# Nanobody mutations at a mixed polar and nonpolar protein surface

A surface that mixes aromatic and aliphatic side chains with charged ones poses a double problem: a binder must cover the nonpolar groups without stranding the polar ones. Such a site, largely helical, was the subject here, on a polyhydroxyalkanoic acid system family protein from Variovorax (possibly one domain of it). All structures and outcomes below were computed, and none was measured experimentally.

Target sequence: MSEIHIERNHTLGIERAREVARGWLTKVESEYGMDCKYSEGWVSDTAKFSRPGADGTLRVTEDNFSLRMTLGFLMESYTRQIEEQITRNLDELLGDADKSG

Starting nanobody sequence: QVQLQESGGGLVQAGGSLRLSCAASGSPSNIQMEDWDRQAPGKQRELVATIKSNGGISYADSVKGRFTISRDNAKNTVYLQMNSLKPEDTAVYYCNALTMEDKYGPRMYWGQGTQVTVSS

Predicted starting complex, target first:
């Protein structure tokens, strides 16, 4: 198994961060066919996403995104490429949110 | 861009056989692996079988010895031969492909699924 860990600080506040997170999850659903669930919490929000061969969690706070993703045997050969694409998707959404802010 | 079309599902008696087909079209360059997964009502999707471009094959424990995955490269088609079917195999079966393109990186494509129903 291979793991991906990505962390990004931000200054959006929780409401804008939720919008970014939901946009990111939409891309993950469309590009990788994952099932996603988003749960709002007291301290942080948690989005869980999964498909056969991959699963992960995105934690969302007012100033941080923390992503962990596990790739099973079939996808682990492509861990670097998947990490780069997922990172790029998140960074694009964060850049757009800053411009709109 | 890759389109995947499943076919071959249907209703079958327990102990019977079906062969699913997954035809790839569009621009299927750089397909690195293809798999079948399935989802039964009220259950999570589970991986059934995988075939890599290098010939590597893997099966879920629940189907080993009963299902066989294969690929016809001339037709860009992957098959799942399902023998000794059980009611527990009832599910929608999805074909998936992981592509690796130089400019865009890894992408998954999937079909709309084909229903397999196994009656006792």
């Amino acid at each position: 198994m291979s793991e991906i860990h990505i962390e990004r600080n931000h200054t959006l506040g929780i409401e804008r961060a939720r919008e970014v997170a939901r946009g990111w999850l939409t891309k993950v659903e469309s590009e990788y066919g994952m099932d996603c669930k988003y749960s709002e919490g007291w301290v942080s929000d948690t989005a869980k996403f999964s498909r056969p061969g991959a699963d992960g969690t995105l934690r969302v706070t007012e100033d941080n995104f923390s992503l962990r993703m596990t790739l099973g045997f079939l996808m682990e050969s492509y861990t670097r490429q998947i990490e780069e694409q997922i990172t790029r998707n998140l960074d694009e959404l964060l850049g757009d949110a800053d411009k709109s802010g | 861009q890759v389109q995947l079309q499943e076919s071959g599902g249907g209703l079958v008696q327990a102990g019977g056989s079906l062969r699913l087909s997954c035809a790839a079209s569009g621009s299927p360059s750089n397909i690195q692996m293809e798999d079948w997964d399935r989802q039964a009502p009220g259950k999570q999707r589970e991986l059934v079988a995988t075939i890599k471009s290098n010939g590597g094959i893997s099966y879920a424990d629940s189907v080993k010895g009963r299902f066989t995955i294969s690929r016809d490269n001339a037709k860009n088609t992957v098959y799942l031969q399902m023998n000794s079917l059980k009611p527990e195999d009832t599910a929608v079966y999805y074909c998936n492909a992981l592509t690796m393109e130089d400019k865009y990186g890894p992408r998954m494509y999937w079909g709309q699924g084909t229903q397999v129903t196994v009656s006792s």

Numbering is sequential along each chain, not by an antibody scheme. Every mutation was made in the nanobody, on the current lead, which was at first the starting design.

## Round 1: S58T/P106M

S58T/P106M weakened predicted binding. In CDR2, S58 had only grazed target L74, whereas P106 in CDR3 had packed on target Q81 and I82 and hydrogen-bonded through its backbone to target Y32. The variant had no reliable pose, and the two effects could not be separated.

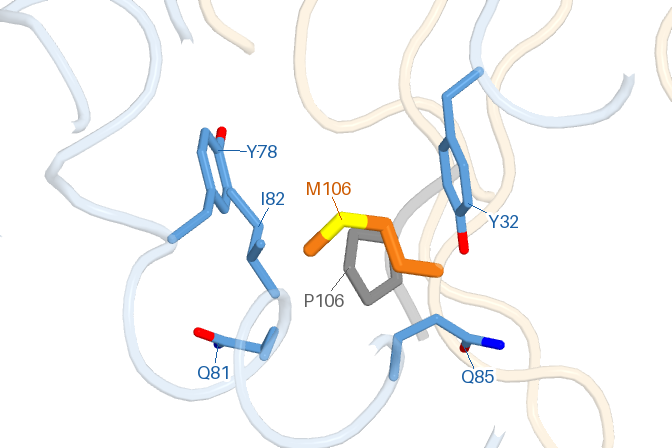
P106M near target Y32, Q81 and I82, with the old side chain gray, the new one orange and target residues blue. The close-ups each come from a single predicted structure, whose polar contacts are dashed; the text follows the consensus of the predictions, so the two can differ.

## Round 2: M33H

With M33H in CDR1, predicted binding was about the same. Histidine lay against target L74 as methionine had, suggesting that this contact did not require a nonpolar chain. The lead kept M33.

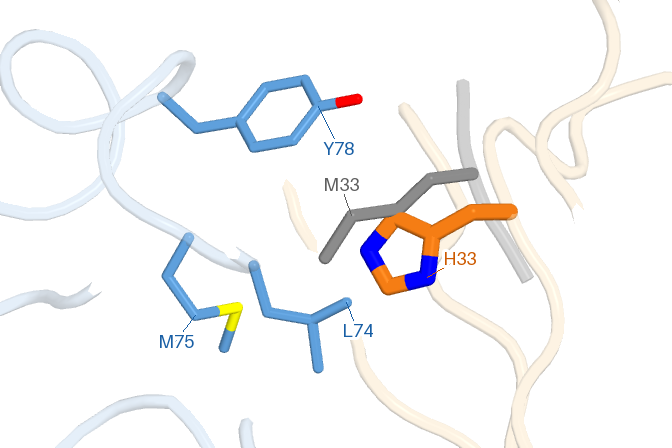
M33H with target L74, M75 and Y78.

## Round 3: L98R

L98R in CDR3 gave weaker predicted binding. Leucine had packed on target Y78, and the arginine variant could not be placed with confidence. A long, charged side chain probably suited this nonpolar patch poorly.

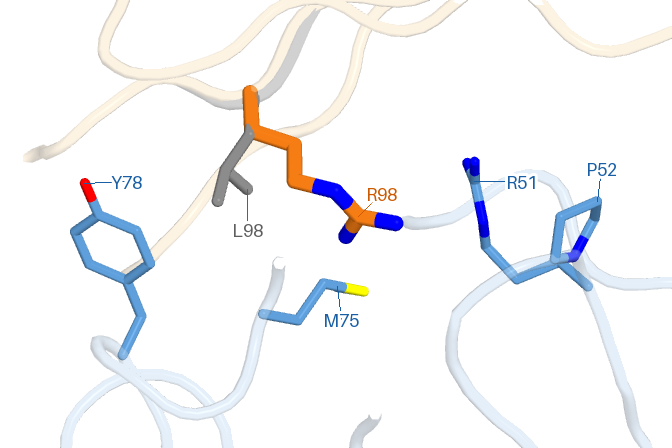
L98R, overlaid on the earlier design's pose, with target R51, M75 and Y78.

## Round 4: R107N

Predicted binding was weaker with R107N. This CDR3 arginine had rested against target E31, so the shorter, neutral asparagine may have sacrificed both reach and charge complementarity. No dependable pose was available to check this.

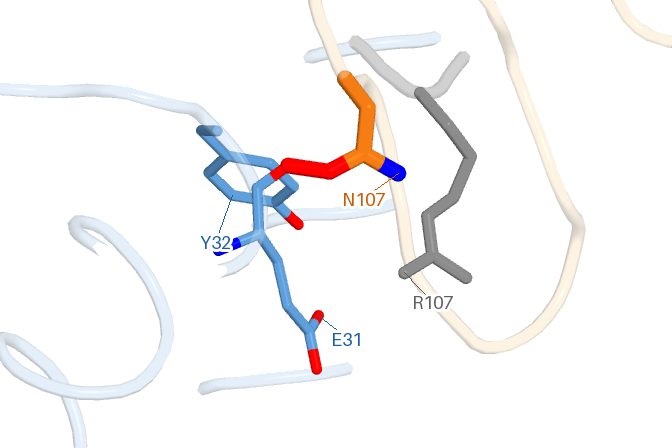
R107N beside target E31 and Y32.

## Round 5: S58L

S58L strengthened predicted binding and became the current lead. Where serine had scarcely reached target L74, leucine packed on target F73. The longer nonpolar side chain plausibly helped by covering that aromatic ring.

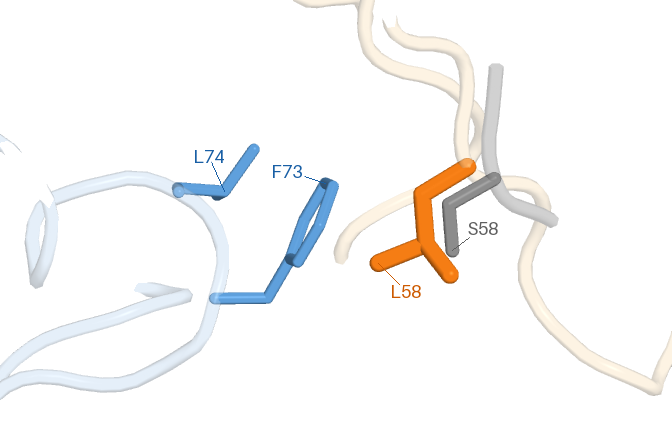
S58L with target F73 and L74.

## Round 6: M33G

M33G made predicted binding much stronger and was carried forward. In the current lead, methionine had packed on target L74 and M75, while glycine hardly touched L74. However, nanobody K52 and L98 now packed on L74, and nanobody Q32 gained a hydrogen bond to target Y78. Removing the side chain apparently let its neighbors settle closer, which the similarly bulky histidine would not have allowed.

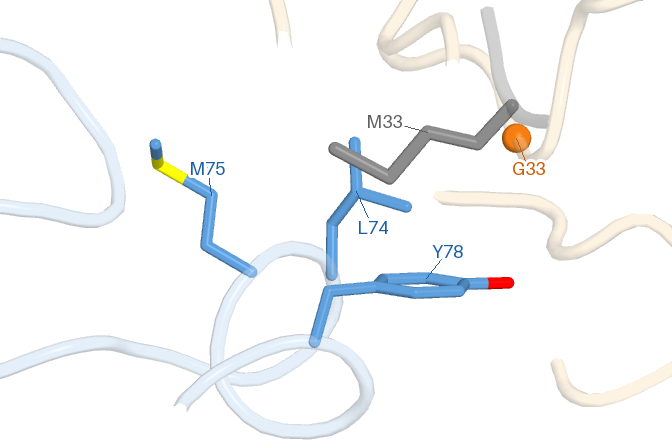
M33G near target L74, M75 and Y78.

## Round 7: K52Q/M108F

K52Q/M108F left predicted binding much weaker, and the pair was dropped. In CDR2, Q52 retained lysine's packing and backbone contact at target F73, but lost the packing on target L74 and the hydrogen bond to target S77. In CDR3, F108 packed on target R51 and M75, giving up methionine's contact with target Y32 and its backbone hydrogen bond with target E31.

The salt bridge from nanobody D37 to target R51 also disappeared, as did backbone hydrogen bonds from nanobody Y104 and P106 to target Q85 and Y32, respectively. This round alone could not apportion the loss.

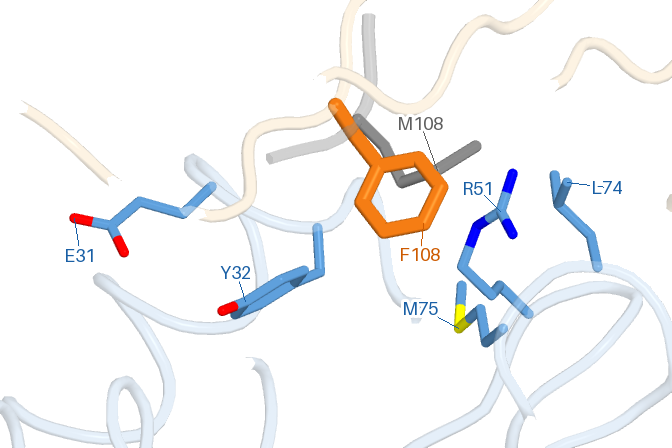
M108F among target E31, Y32, R51, L74 and M75.

## Round 8: E34F

E34F in CDR1 made no appreciable difference to predicted binding and was not kept. Both side chains only brushed target L74, so the added ring probably had little to cover.

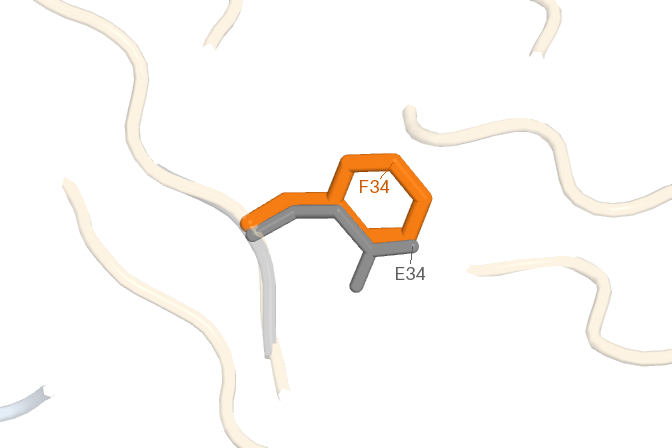
E34F, with no target residue near enough to be drawn.

## Round 9: G56K

Predicted binding held steady with G56K in CDR2. Lysine, like glycine, made only marginal contact with target F73, and its charge found no partner. The lead kept G56.

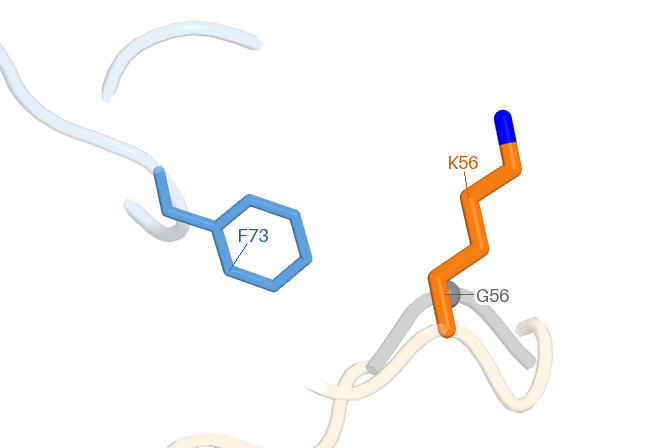
G56K near target F73.

## Round 10: G105N

G105N in CDR3 left predicted binding essentially unchanged and was not adopted. Glycine had grazed target Q85, whereas asparagine hydrogen-bonded to target Q85 and R88. The backbone hydrogen bond of nanobody Y104 moved from Q85 to R88, and nanobody P106 gained packing on target Y32. The new polar contacts may simply have replaced bonds to water.

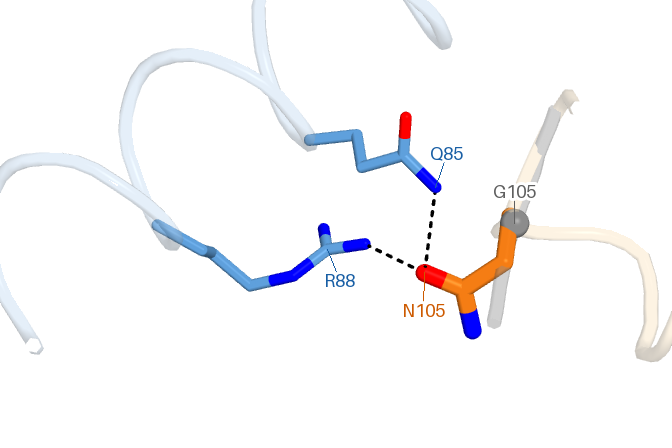
G105N with target Q85 and R88.

## Round 11: G56K/G105N

Combining G56K/G105N also gave similar predicted binding, and the lead stood. K56 still barely reached target F73, while N105 hydrogen-bonded only to target R88. Nanobody Y104 again switched from target Q85 to R88, and nanobody P106 lost its backbone hydrogen bond to target Y32. The two neutral mutations showed no synergy.

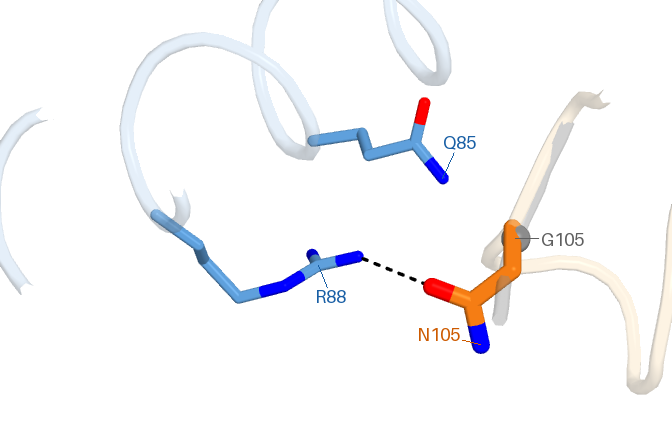
G105N in the double mutant, with target Q85 and R88.

## Round 12: P106Q

For P106Q, predicted binding was comparable to that of the current lead, which was retained. Proline had packed on target Q81, I82 and Q85, with backbone hydrogen bonds to target Y32 and Q85. Glutamine kept the Q85 bond, packed on Y32 and hydrogen-bonded to Y32 and Q81. Among other shifts, nanobody L98 gained packing on Y32 and nanobody M100 lost it on target Y78. Gains and losses seemed to cancel.

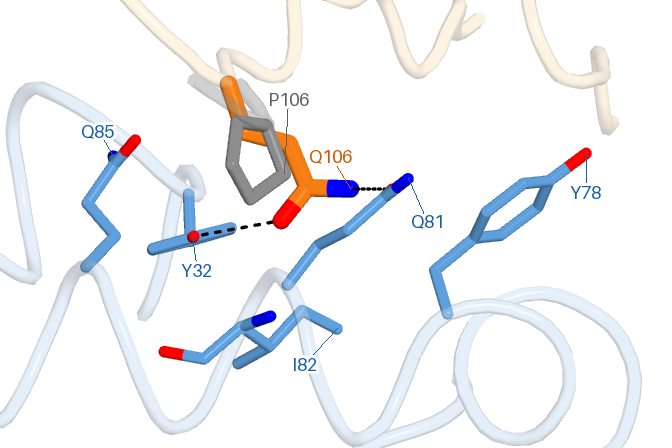
P106Q among target Y32, Y78, Q81, I82 and Q85.

## Round 13: P106S/M108F

P106S/M108F produced stronger predicted binding and became the current lead. Serine gave up proline's packing and made just a hydrogen bond to target Y32. Unlike in round 7, F108 preserved the backbone hydrogen bond with target E31 and the packing on Y32, while adding target R51, L74 and M75. Nanobody L98 also reached M75.

The gain came despite losing the nanobody D37 salt bridge to R51 and the nanobody Y104 bond to target Q85. Broader aromatic packing, perhaps accommodated by the small serine, was a plausible cause, but neither mutation was tested alone.

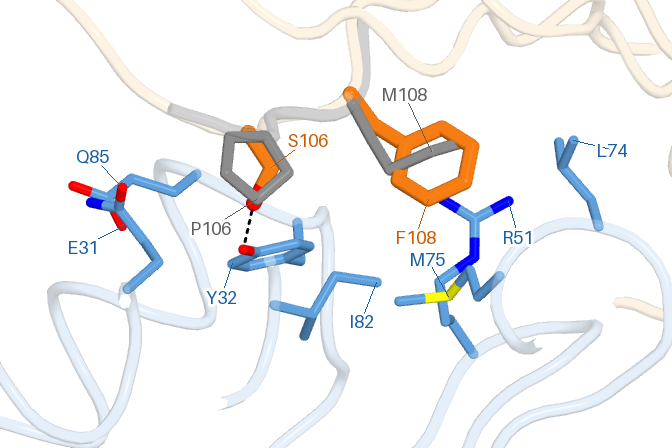
P106S/M108F with target E31, Y32, R51, L74, M75, I82 and Q85.

## Round 14: K52Q

On its own, K52Q weakened predicted binding. Glutamine still packed on target F73 and hydrogen-bonded to target S77, but lost the bond to the F73 backbone and the packing on target L74. That packing had also vanished in round 7, suggesting that lysine's longer aliphatic stem mattered and that K52Q contributed to the earlier decline.

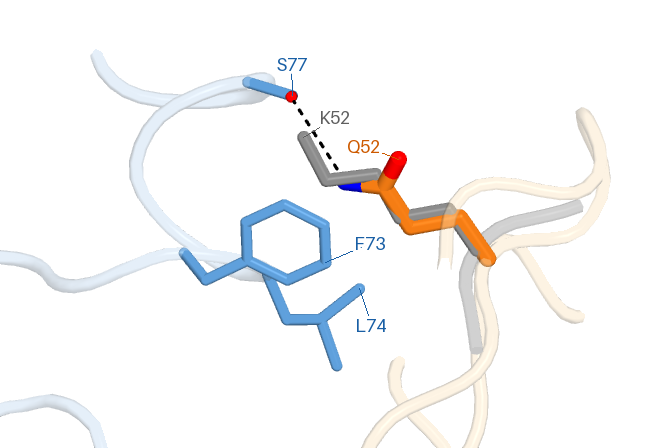
K52Q beside target F73, L74 and S77.

## Round 15: Q32L

Q32L in CDR1 had little effect on predicted binding and was set aside. Leucine maintained the packing on target Y78 without glutamine's hydrogen bond, and nanobody M100 lost its packing on that ring. The hydrogen bond therefore appeared dispensable.

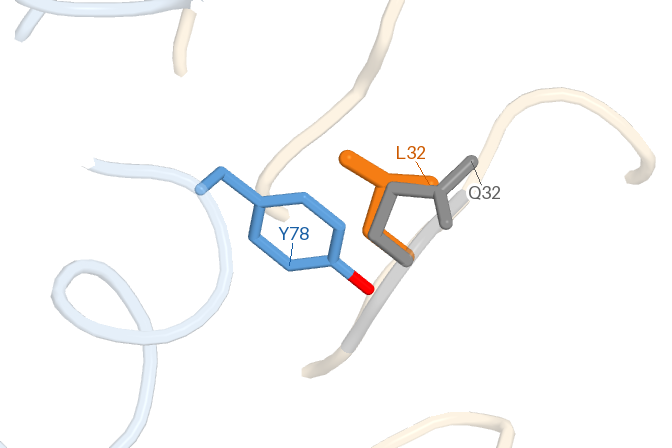
Q32L next to target Y78.

## Round 16: G105N

Retested on the newer lead, G105N again left predicted binding about level and was not kept. This time asparagine, like glycine, merely skimmed target Q85. Nanobody Y104 gained packing on target E84 and R88, while nanobody L98 lost it on target M75. The inconsistent asparagine contacts suggested a loosely constrained edge of the interface.

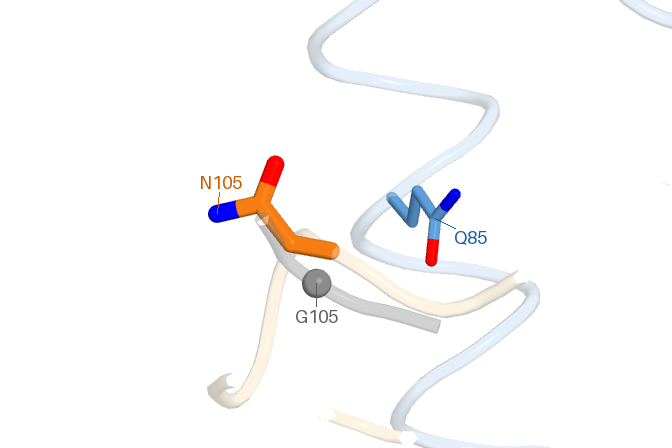
G105N near target Q85.

## Round 17: L98W

Predicted binding became much weaker with L98W. Leucine had packed on target L74, M75 and Y78. Tryptophan kept the first two and added target Y32 and I82, but lost Y78, and nanobody R107 lost its hydrogen bond to the target S30 backbone. The indole was probably too bulky for this position, in keeping with the decline seen for the long arginine.

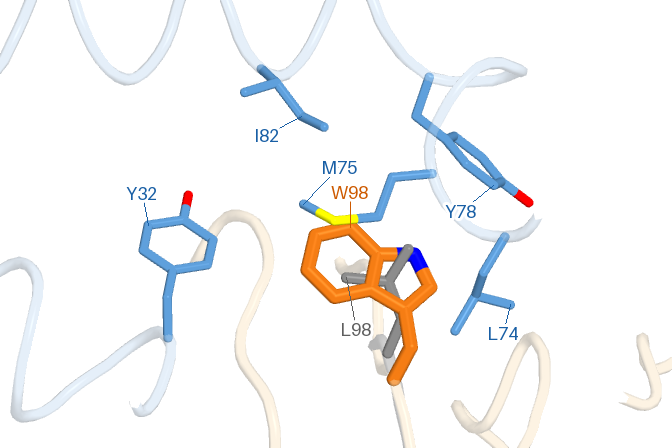
L98W among target Y32, L74, M75, Y78 and I82.

## Final design and site preferences

The best design was the round 13 lead, M33G/S58L/P106S/M108F. Its interface was modelled with confidence, and its predicted binding was much stronger than that of the starting nanobody.

Final sequence: QVQLQESGGGLVQAGGSLRLSCAASGSPSNIQGEDWDRQAPGKQRELVATIKSNGGILYADSVKGRFTISRDNAKNTVYLQMNSLKPEDTAVYYCNALTMEDKYGSRFYWGQGTQVTVSS

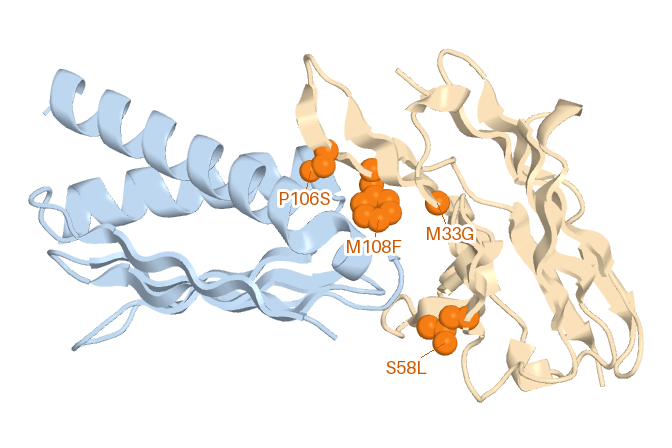
The final complex, with the target pale blue, the nanobody pale orange and side chains that differ from the start as orange spheres.

The predictions favored close coverage of target F73, L74, M75 and Y78. On the nanobody, this meant a nonpolar leucine at 58, a leucine of moderate size at 98, no side chain at 33, and a lysine at 52 that combined packing with hydrogen bonds. Around target E31 and Y32, they favored arginine at 107 and, as a pair, a small polar serine at 106 with an aromatic phenylalanine at 108. Nanobody D35 supplied a salt bridge to target R51, and framework D37, R45 and L47 covered target P52, although these positions were never varied.

The predictions argued against large or charged residues at nanobody position 98, bulk at 33, and shorter neutral replacements for K52 or R107. The mutations tried at 32, 34, 56 and 105 brought no predicted benefit, even when they added hydrogen bonds.